# Side chains at the interface of a minibinder and MntA

The target was the protein adenylyltransferase MntA from Shewanella oneidensis.

Target sequence: MQQLNENKIIKLLRDNIPKLQLIYLFGSYSQGTQHRNSDIDIAVLAADTLDNIARWELAQKLASALDSDVDLVDLRSASTVLCQQVVTQGKQLWGTQQDDELFAVKTISMYQHLQAERQAIIDDVMANTAAKAHRGESL

Starting binder: SLEAELKMDLQSYGKVIRIKQRWADESEDSGEKKTYLAIRDSLAVTSGEIGVAYEAVKALNNQ

Predicted complex (target, then binder):
């Protein structure tokens, strides 16, 4: 992980978001694939949905403090797919283990409800693999 | 990409499997333990199927 000032992110968010529960870093900075011009993708969960204007103003405050573009996501209003990406591939910067686990279980359970489409893809892949093995091709 | 989607699915299943194992380990109620482990085992079966699909897609992408 490149040296991002995580303590500054945590302090700014805790000082400005009431009833904050979780902070995640996600996207390229969480995966170590960032470039100099990469956005810093930050996600938060609080007891209440953030006001959209306040969220934008806080993202600008973070961008100024970090000298980088910042995308600030409110997990309470984000899509299930985005939440799943954050809890699975993100790095938890702040919050209790219990809050992370409860949010992760809730999010991934909702995502599993949508898995019917994925099963058809899995079935197709399994059929192609079986057909390839049956023809005696290099496996 | 399908490979990336299946990899994220595996990571998601892995996370919940570990959480259910930890909840079972910490529970003092045998009924709760049994429930958490049953959920973990069900997730492990599905995760195994996704793993096979993931490896097949990964191999095809290397051709």
């Amino acid at each position: 992980m490149q040296q991002l000032n995580e303590n500054k992110i945590i302090k700014l968010l805790r000082d400005n978001i009431p009833k904050l529960q979780l902070i995640y870093l996600f996207g390229s900075y969480s995966q170590g694939t960032q470039h100099r011009n990469s956005d810093i993708d930050i996600a938060v969960l609080a007891a209440d949905t953030l006001d959209n204007i306040a969220r934008w103003e806080l993202a600008q405050k973070l961008a100024s403090a970090l000298d980088s573009d910042v995308d600030l996501v409110d997990l309470r209003s984000a899509s299930t797919v985005l939440c799943q990406q954050v809890v699975t591939q993100g790095k938890q910067l702040w919050g209790t283990q219990q809050d992370d686990e409860l949010f992760a279980v809730k999010t991934i359970s909702m995502y599993q409800h949508l898995q019917a489409e994925r099963q058809a893809i899995i079935d197709d892949v399994m059929a192609n693999t079986a057909a390839k093995a049956h023809r005696g091709e290099s496996l | 990409s399908l490979e990336a989607e299946l990899k994220m699915d595996l990571q998601s299943y892995g996370k919940v499997i570990r959480i259910k194992q930890r909840w079972a380990d910490e529970s003092e109620d045998s009924g709760e333990k049994k429930t958490y482990l049953a959920i973990r085992d069900s997730l492990a079966v599905t995760s195994g199927e996704i793993g096979v699909a993931y490896e097949a897609v990964k191999a095809l992408n290397n051709q």

Every structure and binding outcome here was predicted by computation rather than measured.

## 1. S12T+K15W+V52W

In the starting binder, the first reference, S12 hydrogen-bonded to target Q84 and T88, and V52 touched target M126. Binder K15 formed a salt bridge with target D100 and a hydrogen bond to the V87 backbone.

Predicted binding went down sharply. No reliable pose emerged, so the contacts could not explain the loss.

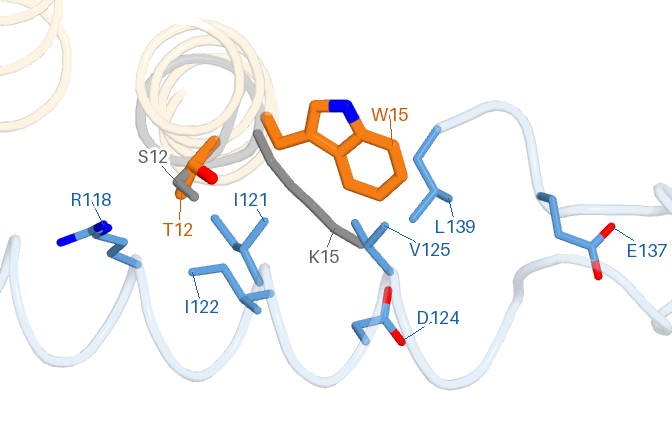
K15W and S12T, with the old binder overlaid on the new pose, old side chains gray, new ones orange, and target residues including R118 and I122 blue. These views use one predicted model apiece and draw its polar contacts as dashes; the text goes by what most predictions agree on, which may be fewer bonds.

## 2. K15L+Q63D

Besides its polar contacts, binder K15 rested against target A104. Binder Q63, in a loop, had no steady partner.

There was reason to expect neither stronger nor weaker binding, and the reference stayed. L15 nestled against target V87, T88 and I108, so nonpolar contact may have offset the lost polar bonds.

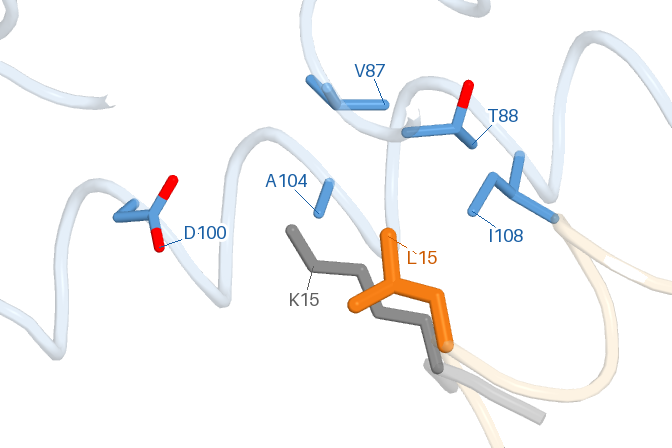
K15L beside target V87, T88, D100 and I108.

## 3. L6F+K20P+W23F

Binder L6 touched target I122, and K20 grazed target V105. Binder W23 hydrogen-bonded to target E101 and lay against L102 and V105.

By the model's reckoning, this mutant bound more weakly than the reference. Its placement was uncertain. Proline may have disrupted the first helix, but its effect was not isolated.

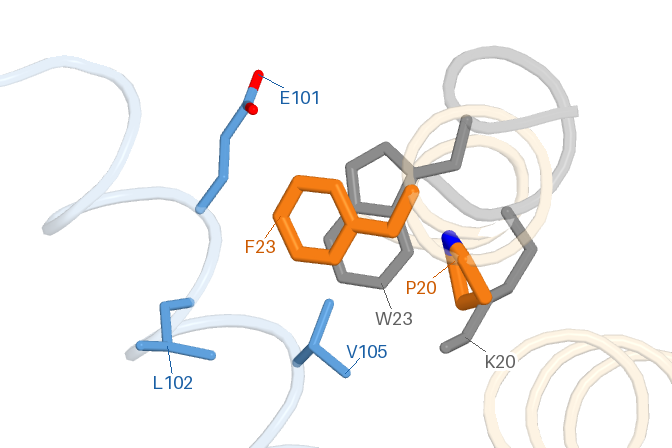
W23F and K20P with target E101, L102 and V105.

## 4. L2D+K15Y+V52I

Binder L2 and V52 touched target I121 and M126, respectively, while K15 held target V87 and D100.

What these substitutions produced was much weaker predicted binding. No dependable pose showed why, although this mutant shared an aromatic residue at position 15 with the first.

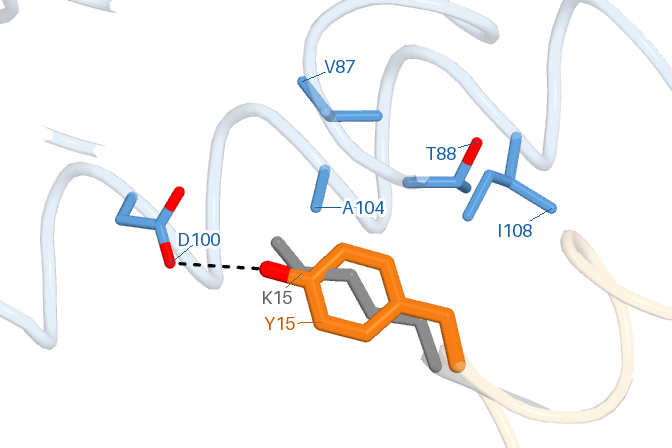
K15Y with target V87, D100 and A104.

## 5. D9E+A56H

Binder D9 hydrogen-bonded to target Y111 and formed a salt bridge with R118. Binder A56 only brushed target V125 and T129.

The modeled interface was plausibly as stable as before, and neither substitution was kept. E9 retained the salt bridge but lost the bond to Y111, while H56 touched target M126 and hydrogen-bonded to T129. Gains and losses may have canceled.

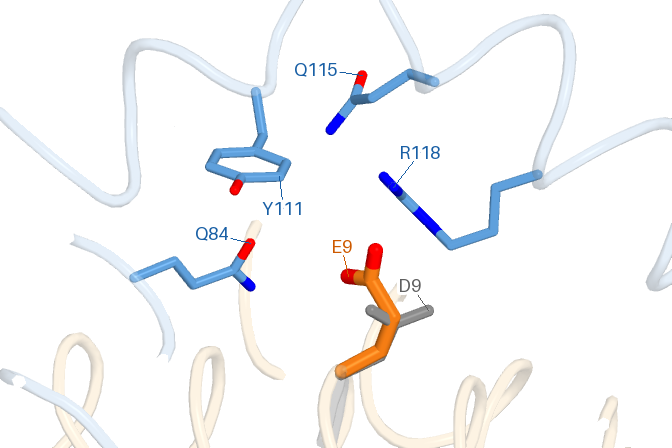
D9E near target Y111, Q115 and R118.

## 6. K15R+V45A

Binder K15 engaged target V87, D100 and A104, whereas V45, in the binder's second helix, made no lasting contact.

Predicted binding improved, and this mutant became the reference. R15 kept the same partners and A45 gained none, so the contacts did not explain the gain. Arginine's broad, charged tip might span the V87 backbone and D100 more comfortably, but V45A could also have contributed.

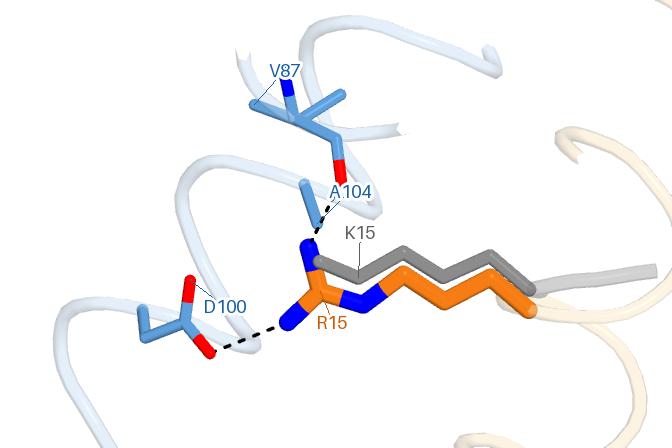
K15R with target V87, D100 and A104.

## 7. M8Q+D9W

Binder M8 lay across target Q84, Q85, T88 and Q89, while D9 bonded to target Y111 and R118.

Predicted binding went down. Q8 scarcely reached the target, and W9 pressed against target Y111, L114, Q115 and R118 without aspartate's polar bonds. Hydrogen bonds from binder Q11 and S12 also disappeared. The ring's added contact apparently could not repay these losses.

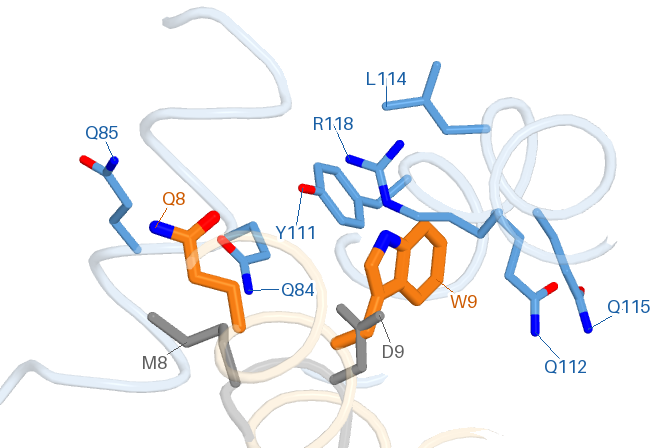
D9W and M8Q among target Q84, Q85, Y111 and R118.

## 8. Q11R+R15K+K20Y

Binder Q11 hydrogen-bonded to target Q89, R15 held target V87 and D100, and K20 skimmed target V105.

There was reason to expect weaker binding. K15 preserved the polar bonds and Y20 leaned on V105, but R11 traded the Q89 bond for contact with target T88. Binder M8 and S12 both lost their hold on T88, suggesting that the longer R11 disturbed its neighbors, though the other substitutions may have mattered too.

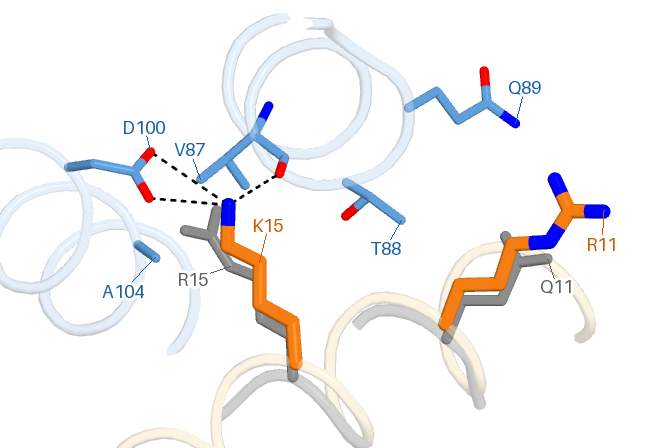
R15K and Q11R near target V87, T88, Q89 and D100.

## 9. D9S+Q11S+R22Y

Binder D9 and R22 formed salt bridges with target R118 and E101, respectively, and Q11 bonded to target Q89.

The model rated this mutant far weaker than the reference and could not place it reliably. Removing charge pairs at both ends of the helix was a plausible cause.

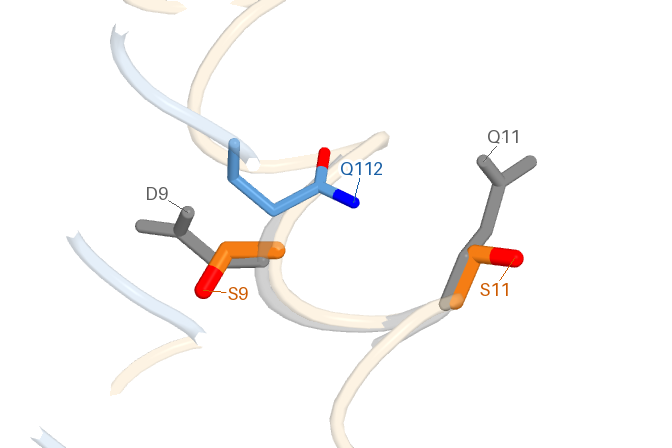
D9S and Q11S with target Q112, the old binder overlaid on the new pose.

## 10. W23Y+A56N

Binder W23 covered target E101, L102 and V105, while A56 rested on target T129.

What this pair produced was much weaker computed binding. The pose was unresolved. Tyrosine may have covered the patch less well than tryptophan's larger ring system, although A56N could have shared the blame.

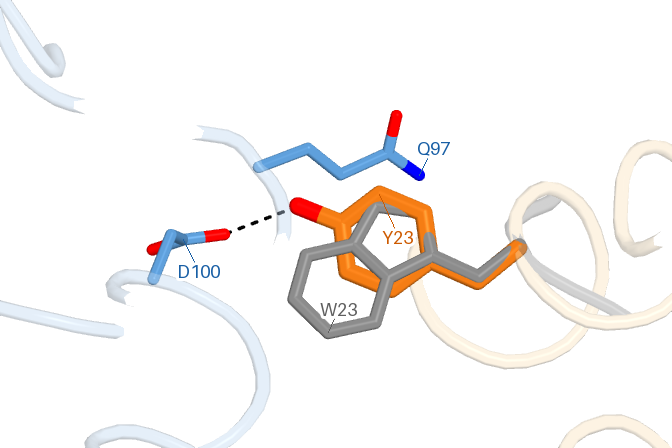
W23Y with target Q97 and D100, the old binder overlaid on the new pose.

## 11. E5D+W23S

Binder E5 formed a salt bridge with target R118, and W23 supplied both packing and a hydrogen bond at target E101.

The modeled interface was plausibly far less stable. No trustworthy structure resulted, but serine probably left the tryptophan's patch bare, and the shorter aspartate may have struggled to reach R118.

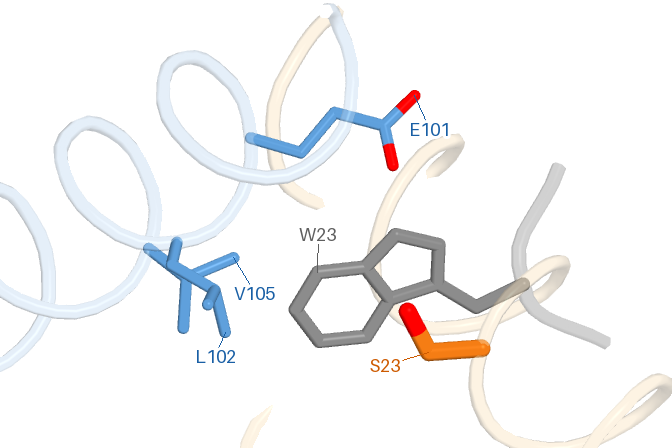
W23S beside target E101, L102 and V105.

## 12. R15F+K20Y

Binder R15 engaged target V87, D100 and A104, while K20 hardly reached target V105.

Predicted binding suffered badly, and no clear pose emerged. Lost charge alone seemed an unlikely explanation, since leucine had been tolerated at position 15. A rigid aromatic ring may have fitted poorly there.

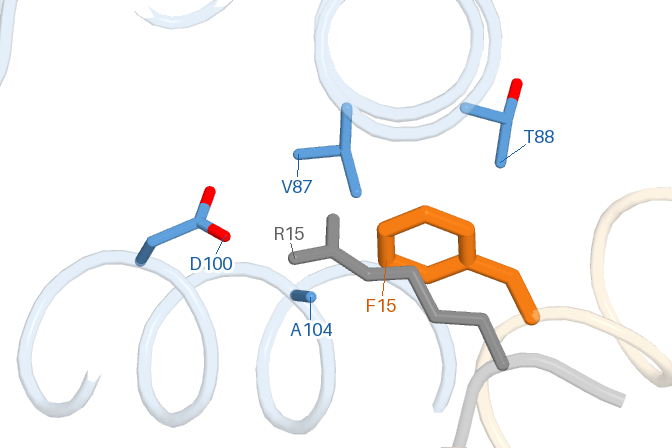
R15F with target V87, T88, D100 and A104.

## 13. K20L+E28K

Binder K20 made only glancing contact with target V105, and binder loop residue E28 had no steady partner.

Predicted binding went up greatly, and this mutant became the reference. L20 settled against V105, while K28 found no partner. Binder Y13 gained contact with target I108 and Y111, and V16 with target A104, although some contacts lapsed, including Q11's bond to target Q89. Leucine likely suited the nonpolar valine better than charged lysine had.

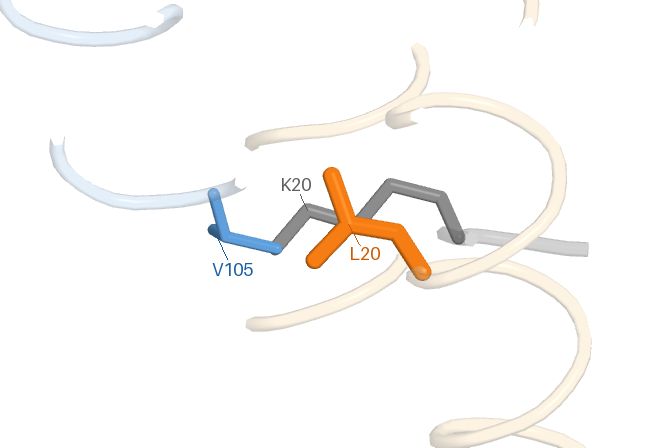
K20L beside target V105.

## 14. A4E+S30E

Neither binder A4 nor S30 touched the target consistently.

There was reason to expect about the same binding, and the reference stayed. Despite some shifts elsewhere, neither glutamate engaged the target, which probably explained their small effect.

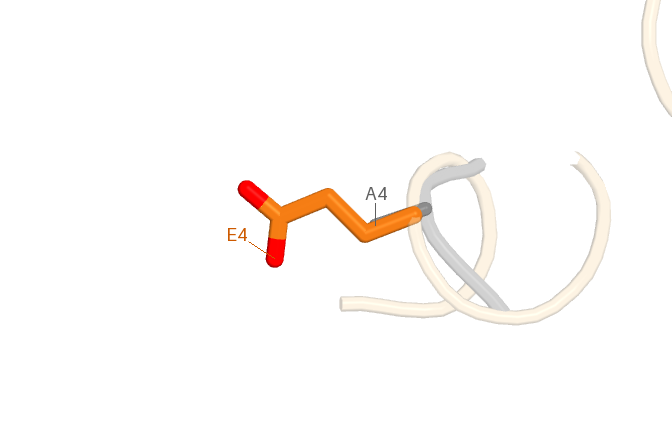
A4E, with no target residue near enough to draw.

## 15. K28E+I50S+L60A

Binder I50 brushed target Q115, while binder K28 and L60 lacked steady partners.

By the model's reckoning, this mutant bound slightly more strongly, and it became the reference. None of the new side chains held the target. Binder Q11 regained its bond to target Q89, but the cause of the gain remained unclear. Restoring E28 without apparent cost suggested that L20 had driven the earlier improvement.

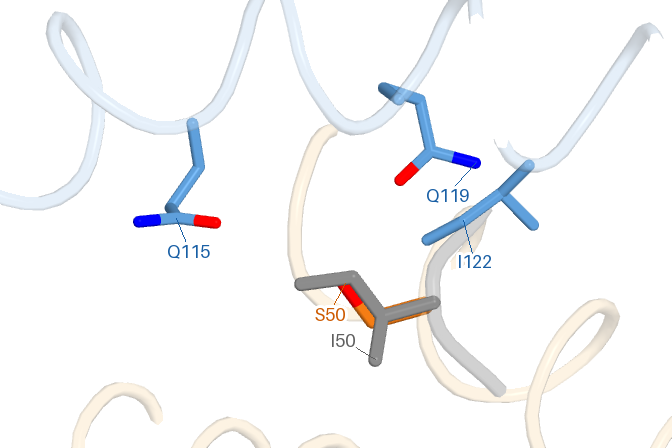
I50S with target Q115, Q119 and I122.

## What the predictions favored

The last mutant was the best overall, with far stronger predicted binding than the start. It carried K15R+K20L+V45A+I50S+L60A.

Final binder: SLEAELKMDLQSYGRVIRILQRWADESEDSGEKKTYLAIRDSLAATSGESGVAYEAVKAANNQ

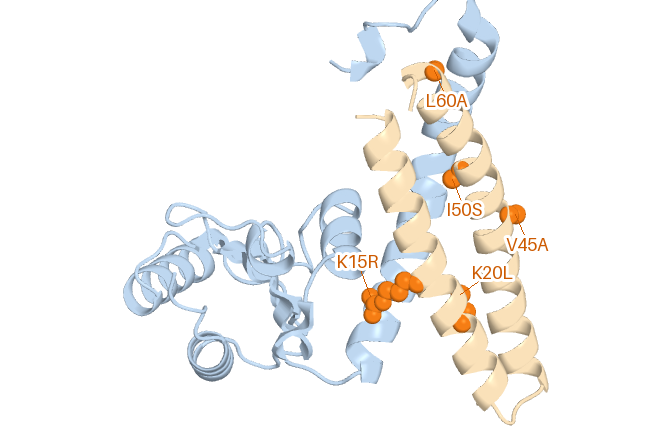
The final complex, with the target pale blue, the binder pale orange and the side chains that differ from the start as orange spheres.

The binder's first helix carried most of the modeled interface. The predictions favored nonpolar or aromatic side chains at binder Y13, V16, I19 and L20, facing the target surface around V105 and I108. They also favored methionine at position 8, near target T88, and tryptophan at 23, over target E101, L102 and V105. From the second helix, S42, L43 and T46 met target Q112.

The favored polar residues flanked this core: acidic E5 and D9 for target R118, hydrogen-bonding Q11 and S12 for target Q89, Q84 and T88, and basic R15 and R22 for target D100 and E101.

The predictions disfavored mutants that placed an aromatic residue at binder position 15, replaced W23, removed the acid at 9 or put proline at 20. Each of these came with other substitutions, so its individual cost remained an inference.